# Mutating a nanobody against a Bacteroidota RNA-binding protein

The target is an RNA-binding protein from Bacteroidota, or possibly one domain of it. Its site is largely helical, with nonpolar side chains set among charged and polar ones.

Target sequence: MYKKKDDRKNESLELKDVIREMLQNYHIEEKFDHTRLLASWERLMGKPIASRTSKLFVKDNVLFVRLTSAPLKSEMNLNKAKVLDIFKKEFGEKVLKDIVFQ

Starting nanobody: QVKLEESGGGLVQAGGSLRLSCAASGSLSSFSFVGWFRQAPGKEREFVADIFLSVGETYYADSVKGRFTIYRDNYKNTVYLQMNSLKPEDTAVYYCNAYSFALGKSYWGQGTQVTVSS

A model of the two together, with the target as the first chain:
Amino acid sequence: MYKKKDDRKNESLELKDVIREMLQNYHIEEKFDHTRLLASWERLMGKPIASRTSKLFVKDNVLFVRLTSAPLKSEMNLNKAKVLDIFKKEFGEKVLKDIVFQ
Amino acid sequence: QVKLEESGGGLVQAGGSLRLSCAASGSLSSFSFVGWFRQAPGKEREFVADIFLSVGETYYADSVKGRFTIYRDNYKNTVYLQMNSLKPEDTAVYYCNAYSFALGKSYWGQGTQVTVSS
Repeated sequence: MYKKKDDRKNESLELKDVIREMLQNYHIEEKFDHTRLLASWERLMGKPIASRTSKLFVKDNVLFVRLTSAPLKSEMNLNKAKVLDIFKKEFGEKVLKDIVFQ
Repeated sequence: QVKLEESGGGLVQAGGSLRLSCAASGSLSSFSFVGWFRQAPGKEREFVADIFLSVGETYYADSVKGRFTIYRDNYKNTVYLQMNSLKPEDTAVYYCNAYSFALGKSYWGQGTQVTVSS
């Protein structure tokens, strides 16, 4: 699959390079959307929840949230669907498939 | 609309105490968290303390731990901030904040001035 990149007039090499750029741009857009989502955590959830958040990341379109408060974790798990809806309304229906409160 | 009213601010000497009150016009049970923020002149508003109303769990900024205590009085629909061992650095306007997770909204009071003289 990989080609020497110096031969820019080779039609087969250019096609493979275009496909690679399209795939890379698609992944960049996905990572950018997740970066925007993570940066919005405090704005969307509020300061009290953000202050109790020790870790926050996206993997495989799942948002993982580590909370420092066990009673808050319980409350958030009871309201998981509402939390998920908040992010889907802001970033689109396909940005997250689930949220996990740890 | 819920209205929050702070009271109890004033001028106090360093080492003294004040108790701030935050009274809500509606039921506090409609909120998830009630807390206090403060803003000194030329500085950003900063977190002081809050209380998770359903279970009474409290959380404090490091700068006030051991000196300040937040608690609620269910009978008076009020949250208090007891401030002991006050320092000049505690001088600020103190704002009550109530957060409703169900509504995704914060409500702010008008603020009460606390001035700690050296």

Residues are numbered sequentially along each chain, not by an antibody scheme. All structures here are computer models, and all effects on binding are predicted from them, not measured. Each variant is compared with its parent, the best design so far, and every mutation is in the binder.

## Glu57Ser

Would Glu57Ser be expected to raise or lower binding? Lower it, most likely. In CDR2, Glu57 hydrogen-bonds to target Ser69 and rests against Pro71. Serine may be too short to do either, although the variant cannot be placed reliably enough to check.

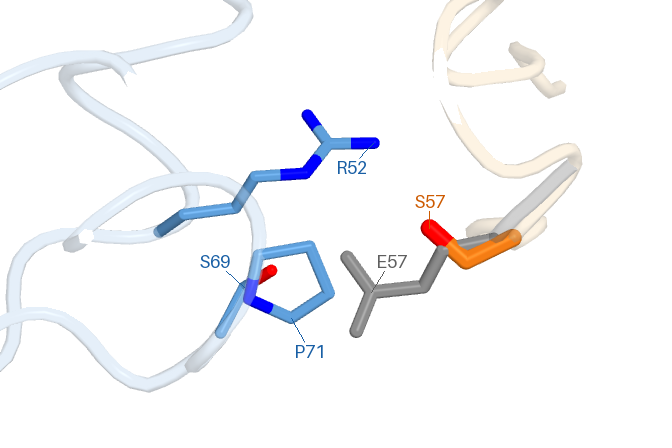
Glu57Ser near target Arg52, Ser69 and Pro71, with the old side chain gray, the new one orange and target residues blue. Only one of the repeated predictions is pictured each time, with dashes for its possible hydrogen bonds; some don't hold up in repeat predictions, and the text doesn't count them.

## Tyr59Glu

Does Tyr59Glu make the binder less effective? No, it is predicted to be about equally effective. Tyr59 in CDR2 lies against target Arg52. Glutamate keeps that contact and adds a salt bridge, whose benefit may be offset by losing the ring and burying a charge. The parent keeps tyrosine.

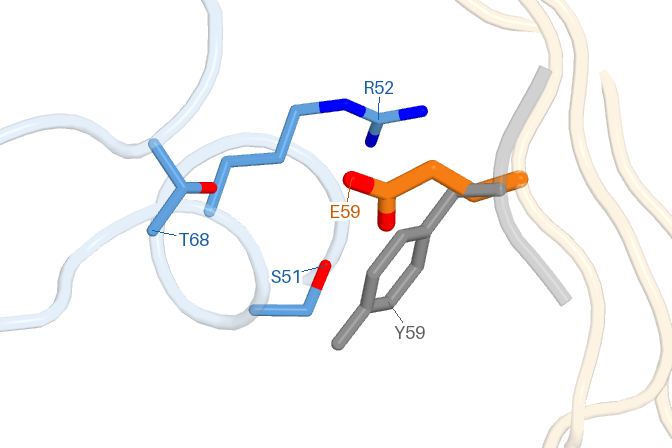
Tyr59Glu beside target Ser51, Arg52 and Thr68.

## Val55Thr

Does Val55Thr damage the interface? Yes, predicted binding suffers. Val55 in CDR2 touches target Pro71. Threonine has a similar shape but trades a methyl for a hydroxyl, probably a poor match for proline's nonpolar ring. Its modelled position is uncertain.

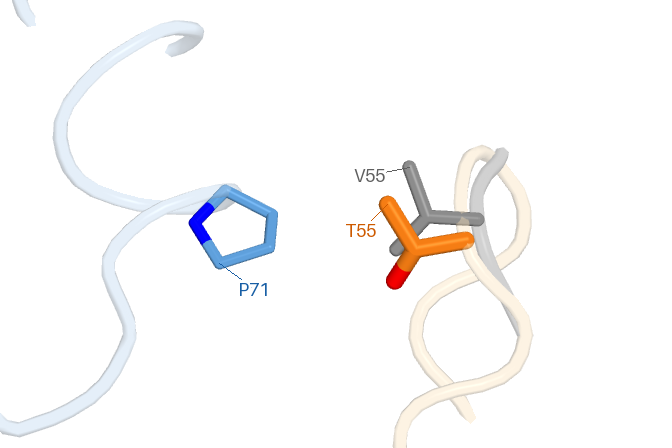
Val55Thr beside target Pro71.

## Ala102Gln

Does Ala102Gln sacrifice binding strength? No, computed strength is roughly preserved. This CDR3 position hydrogen-bonds to target Lys82 through its backbone, which either residue can do. Elsewhere, binder Glu57 and Tyr59 lose their packing against target Pro71 and Arg52, respectively, at no evident net cost. Alanine stays.

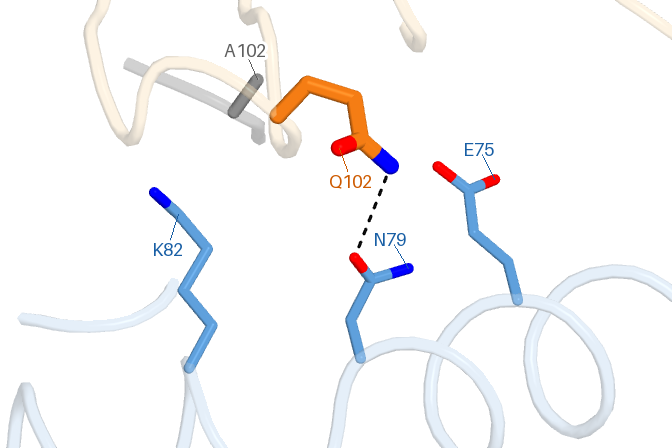
Ala102Gln near target Glu75, Asn79 and Lys82.

## Phe33Asp

Is the Phe33Asp variant a better binder than its parent? No, it is predicted to be far poorer. Phe33 in CDR1 nestles against target Pro48, Arg52 and Leu72. Aspartate could in principle pair with the arginine, but probably leaves the nonpolar pair uncovered. No dependable binding arrangement emerges.

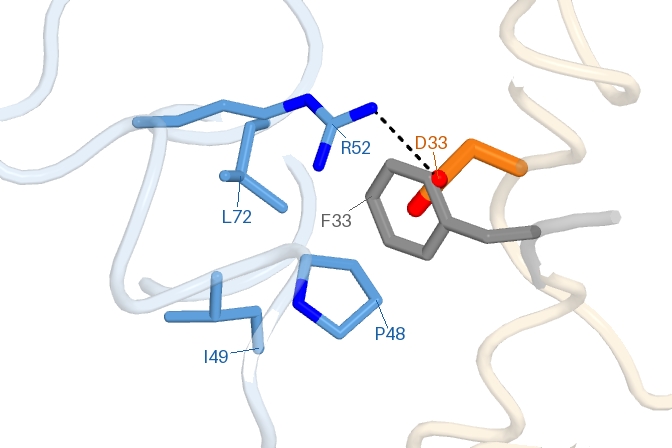
Phe33Asp among target Pro48, Ile49, Arg52 and Leu72.

## Phe33Leu

Does the Phe33Leu variant hold onto the target as well as before? No, it is expected to hold less well, and its placement is unclear. Leucine remains hydrophobic but lacks the broad ring that spans target Pro48, Arg52 and Leu72. Its smaller penalty than aspartate's suggests that nonpolar character supplies only part of what is needed.

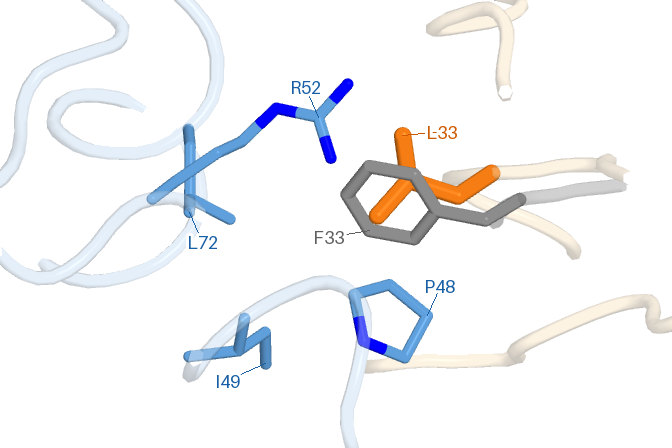
Phe33Leu among target Pro48, Ile49, Arg52 and Leu72.

## Asp50Asn/Phe101Tyr

Should Asp50Asn/Phe101Tyr raise or lower binding? Lower it sharply, by prediction. Asparagine removes the charge behind the salt bridge from CDR2 Asp50 to target Arg52. Tyrosine adds a hydroxyl where CDR3 Phe101 meets target Met45, Ile49, Met76, Asn79 and Val83, a mostly nonpolar pocket. Either could be responsible, and the modelled complex is too uncertain to say.

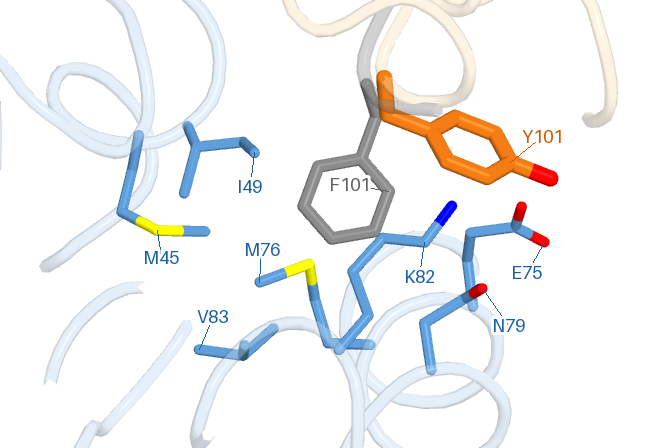
Phe101Tyr, with the variant overlaid on the parent's pose, near target Met45, Ile49, Met76, Asn79 and Val83.

## Phe33Ile/Tyr59Leu

Is the binder less effective with Phe33Ile/Tyr59Leu? Yes, according to the prediction. Both aromatic rings that lie against target Arg52 give way to smaller branched chains, which may cover its flat charged end less well. The variant has no trustworthy pose, and the two effects cannot be separated.

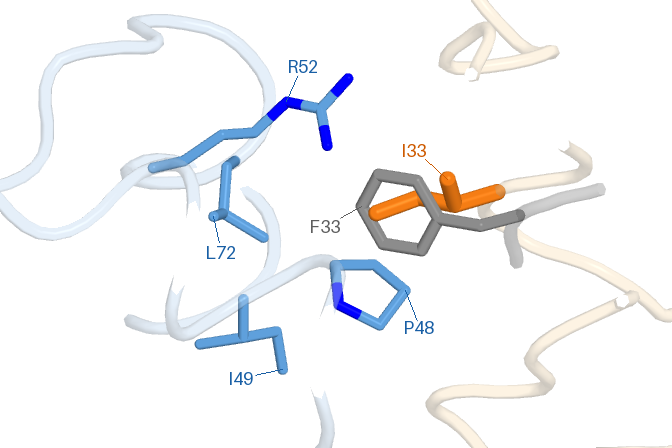
Phe33Ile near target Pro48, Ile49, Arg52 and Leu72.

## Phe52Arg

Does Phe52Arg harm the interface? Yes, predicted binding suffers badly. Binder Phe52 in CDR2 contacts target Pro71, Leu72 and Glu75. Arginine might seem a partner for the glutamate, but its charge probably sits poorly against the other two. The modelling does not settle on a convincing complex.

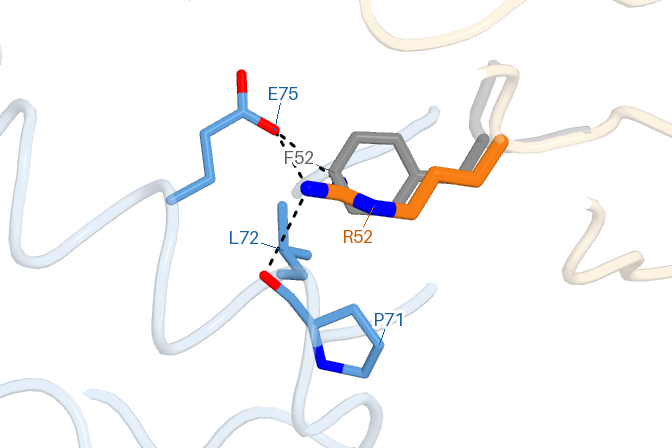
Phe52Arg facing target Pro71, Leu72 and Glu75.

## Phe52Leu

Does Phe52Leu cost binding strength? No, predicted strength improves. Leucine keeps the packing against target Pro71 and Leu72 but no longer touches Glu75, which now accepts a hydrogen bond from binder Ser54. Binder Phe33 also reaches target Ile49, and framework Phe47 reaches target Lys47. The smaller side chain may let its neighbors settle closer. This variant becomes the parent.

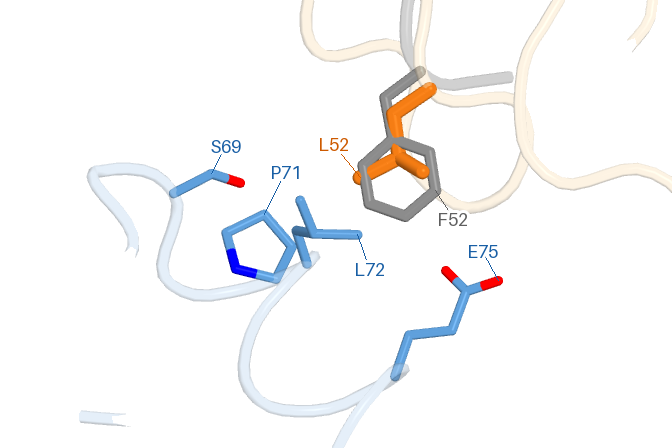
Phe52Leu near target Ser69, Pro71, Leu72 and Glu75.

## Leu52Thr

Does Leu52Thr make a better binder than the new parent? No, the prediction is for a much poorer one, with no clear pose. Threonine is shorter and more polar, and probably cannot cover target Pro71 and Leu72. All four residues tried here fit a preference for a sizeable nonpolar side chain.

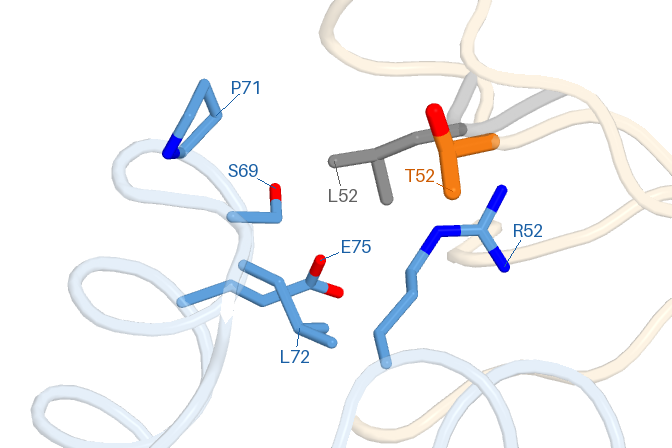
Leu52Thr near target Pro71, Leu72 and Glu75.

## Tyr59Ala

Does the Tyr59Ala variant keep its hold on the target? Its predicted hold is weaker. Tyr59 now lies against target Ser51 and Arg52, whereas alanine only grazes the arginine. Binder Tyr99 also loses contact with target Pro48. Since glutamate was tolerated earlier, reaching the arginine may matter more here than being aromatic.

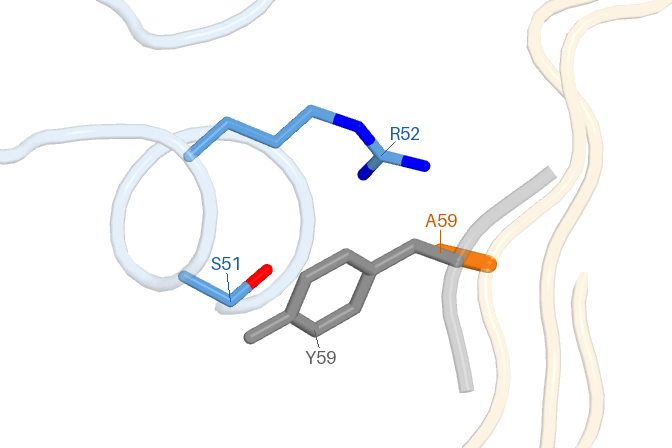
Tyr59Ala beside target Ser51 and Arg52.

## Ser32Leu/Glu57Asp

Which way would Ser32Leu/Glu57Asp be expected to move binding? Down, most likely. In CDR1, leucine merely brushes target Glu75, as serine did. The shorter Asp57 keeps its contacts with target Ser69 and Pro71 but lacks the salt bridge that Glu57 makes to Arg52 in this parent. Binder Phe101 also loses contact with target Glu75. The missing bridge is a plausible cause, though neither mutation is tested alone.

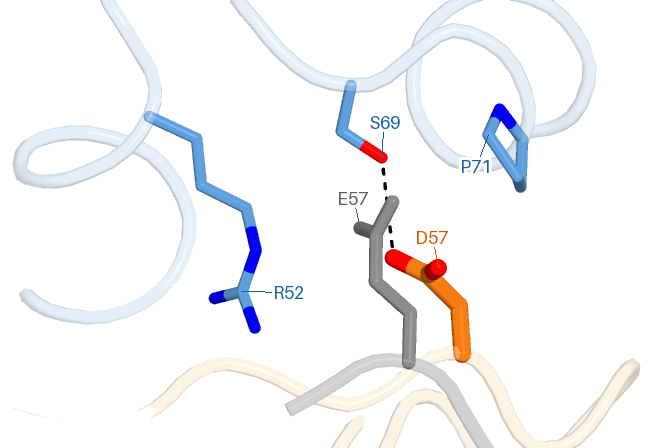
Glu57Asp near target Arg52, Ser69 and Pro71.

## Phe33Ile/Ala102Leu

Does Phe33Ile/Ala102Leu leave the binder less effective? Yes, far less in the prediction. Isoleucine replaces the ring touching target Pro48, Ile49, Arg52 and Leu72, while leucine adds bulk where alanine meets target Asn79. Lost packing and crowding are both possible, but without a credible pose they remain guesses.

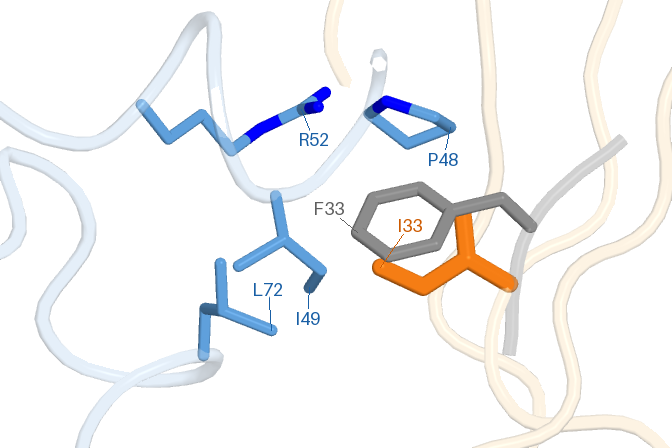
Phe33Ile among target Pro48, Ile49, Arg52 and Leu72.

## Ser32Asn

Is the interface damaged by Ser32Asn? No, binding is predicted to benefit. Serine hardly reaches target Glu75, whereas the longer asparagine donates a hydrogen bond to it. That new bond probably explains the gain, and the variant becomes the parent.

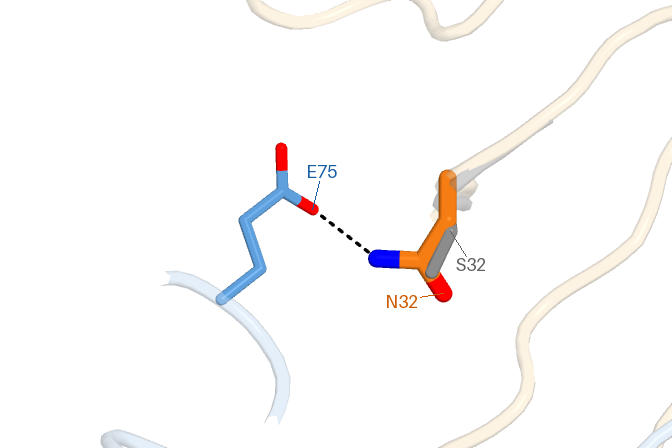
Ser32Asn beside target Glu75.

## Phe101Leu/Gly104Ile

Does Phe101Leu/Gly104Ile give up binding strength? No, computed strength rises. In CDR3, Leu101 retains contact with target Ile49, Glu75 and Met76 but releases Asn79 and Val83. Gly104 had no lasting contact, while Ile104 packs against target Met45, Lys82 and Ile86. Target Ile49 gains binder Tyr99 as a neighbor and loses Phe33, and Tyr99 leaves target Gly46. Wider nonpolar coverage may explain the improvement, but credit belongs to the pair, and both are kept.

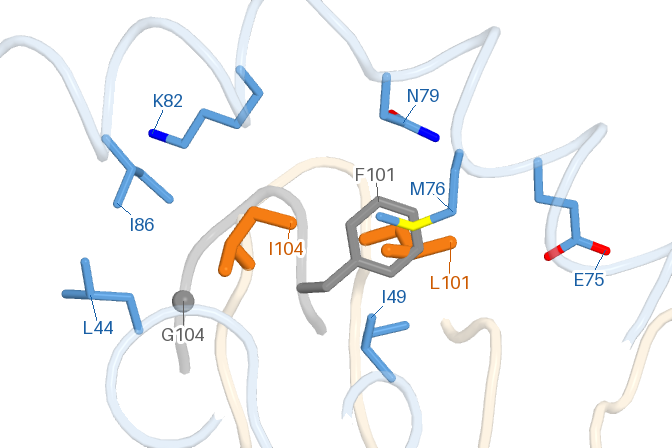
Phe101Leu/Gly104Ile near target Ile49, Glu75, Met76, Lys82 and Ile86.

## What this target wants from a binder

The best design overall is Ser32Asn/Phe52Leu/Phe101Leu/Gly104Ile. It is predicted to bind far better than the starting nanobody, with a confidently modelled interface.

Final sequence: QVKLEESGGGLVQAGGSLRLSCAASGSLSSFNFVGWFRQAPGKEREFVADILLSVGETYYADSVKGRFTIYRDNYKNTVYLQMNSLKPEDTAVYYCNAYSLALIKSYWGQGTQVTVSS

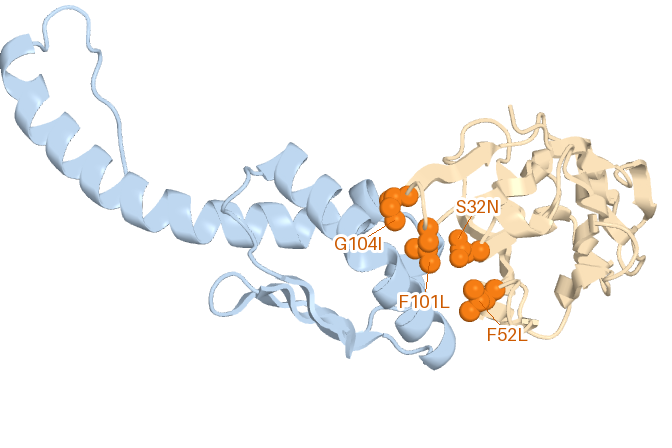
The final complex, with the target pale blue, the binder pale orange and side chains that differ from the start as orange spheres.

The predictions favor nonpolar side chains of the right size: phenylalanine at binder position 33 against target Pro48, Arg52 and Leu72, and leucine at 52 and valine at 55 against target Pro71. In CDR3 they favor Leu101 together with Ile104, covering target Met45, Ile49, Met76 and Ile86. Binder Tyr99, which hydrogen-bonds to the target Met45 backbone, and framework Phe37 and Phe47, which touch target Lys47, also form part of the interface but are untested.

Around this packing, the predictions favor polar groups that reach a partner. Binder Asp50 and Glu57 pair with target Arg52, Glu57 also bonds to target Ser69, and Asn32 and Ser54 bond to target Glu75. Binder position 59 accepts tyrosine or glutamate, and 102 accepts alanine or glutamine.

They argue against replacing the binder's ring at 33, putting charged or small polar residues at 52, adding a hydroxyl at 55, or cutting 57 and 59 down to small side chains. A nearby opposite charge on the target appears to be too little reason to give up nonpolar packing.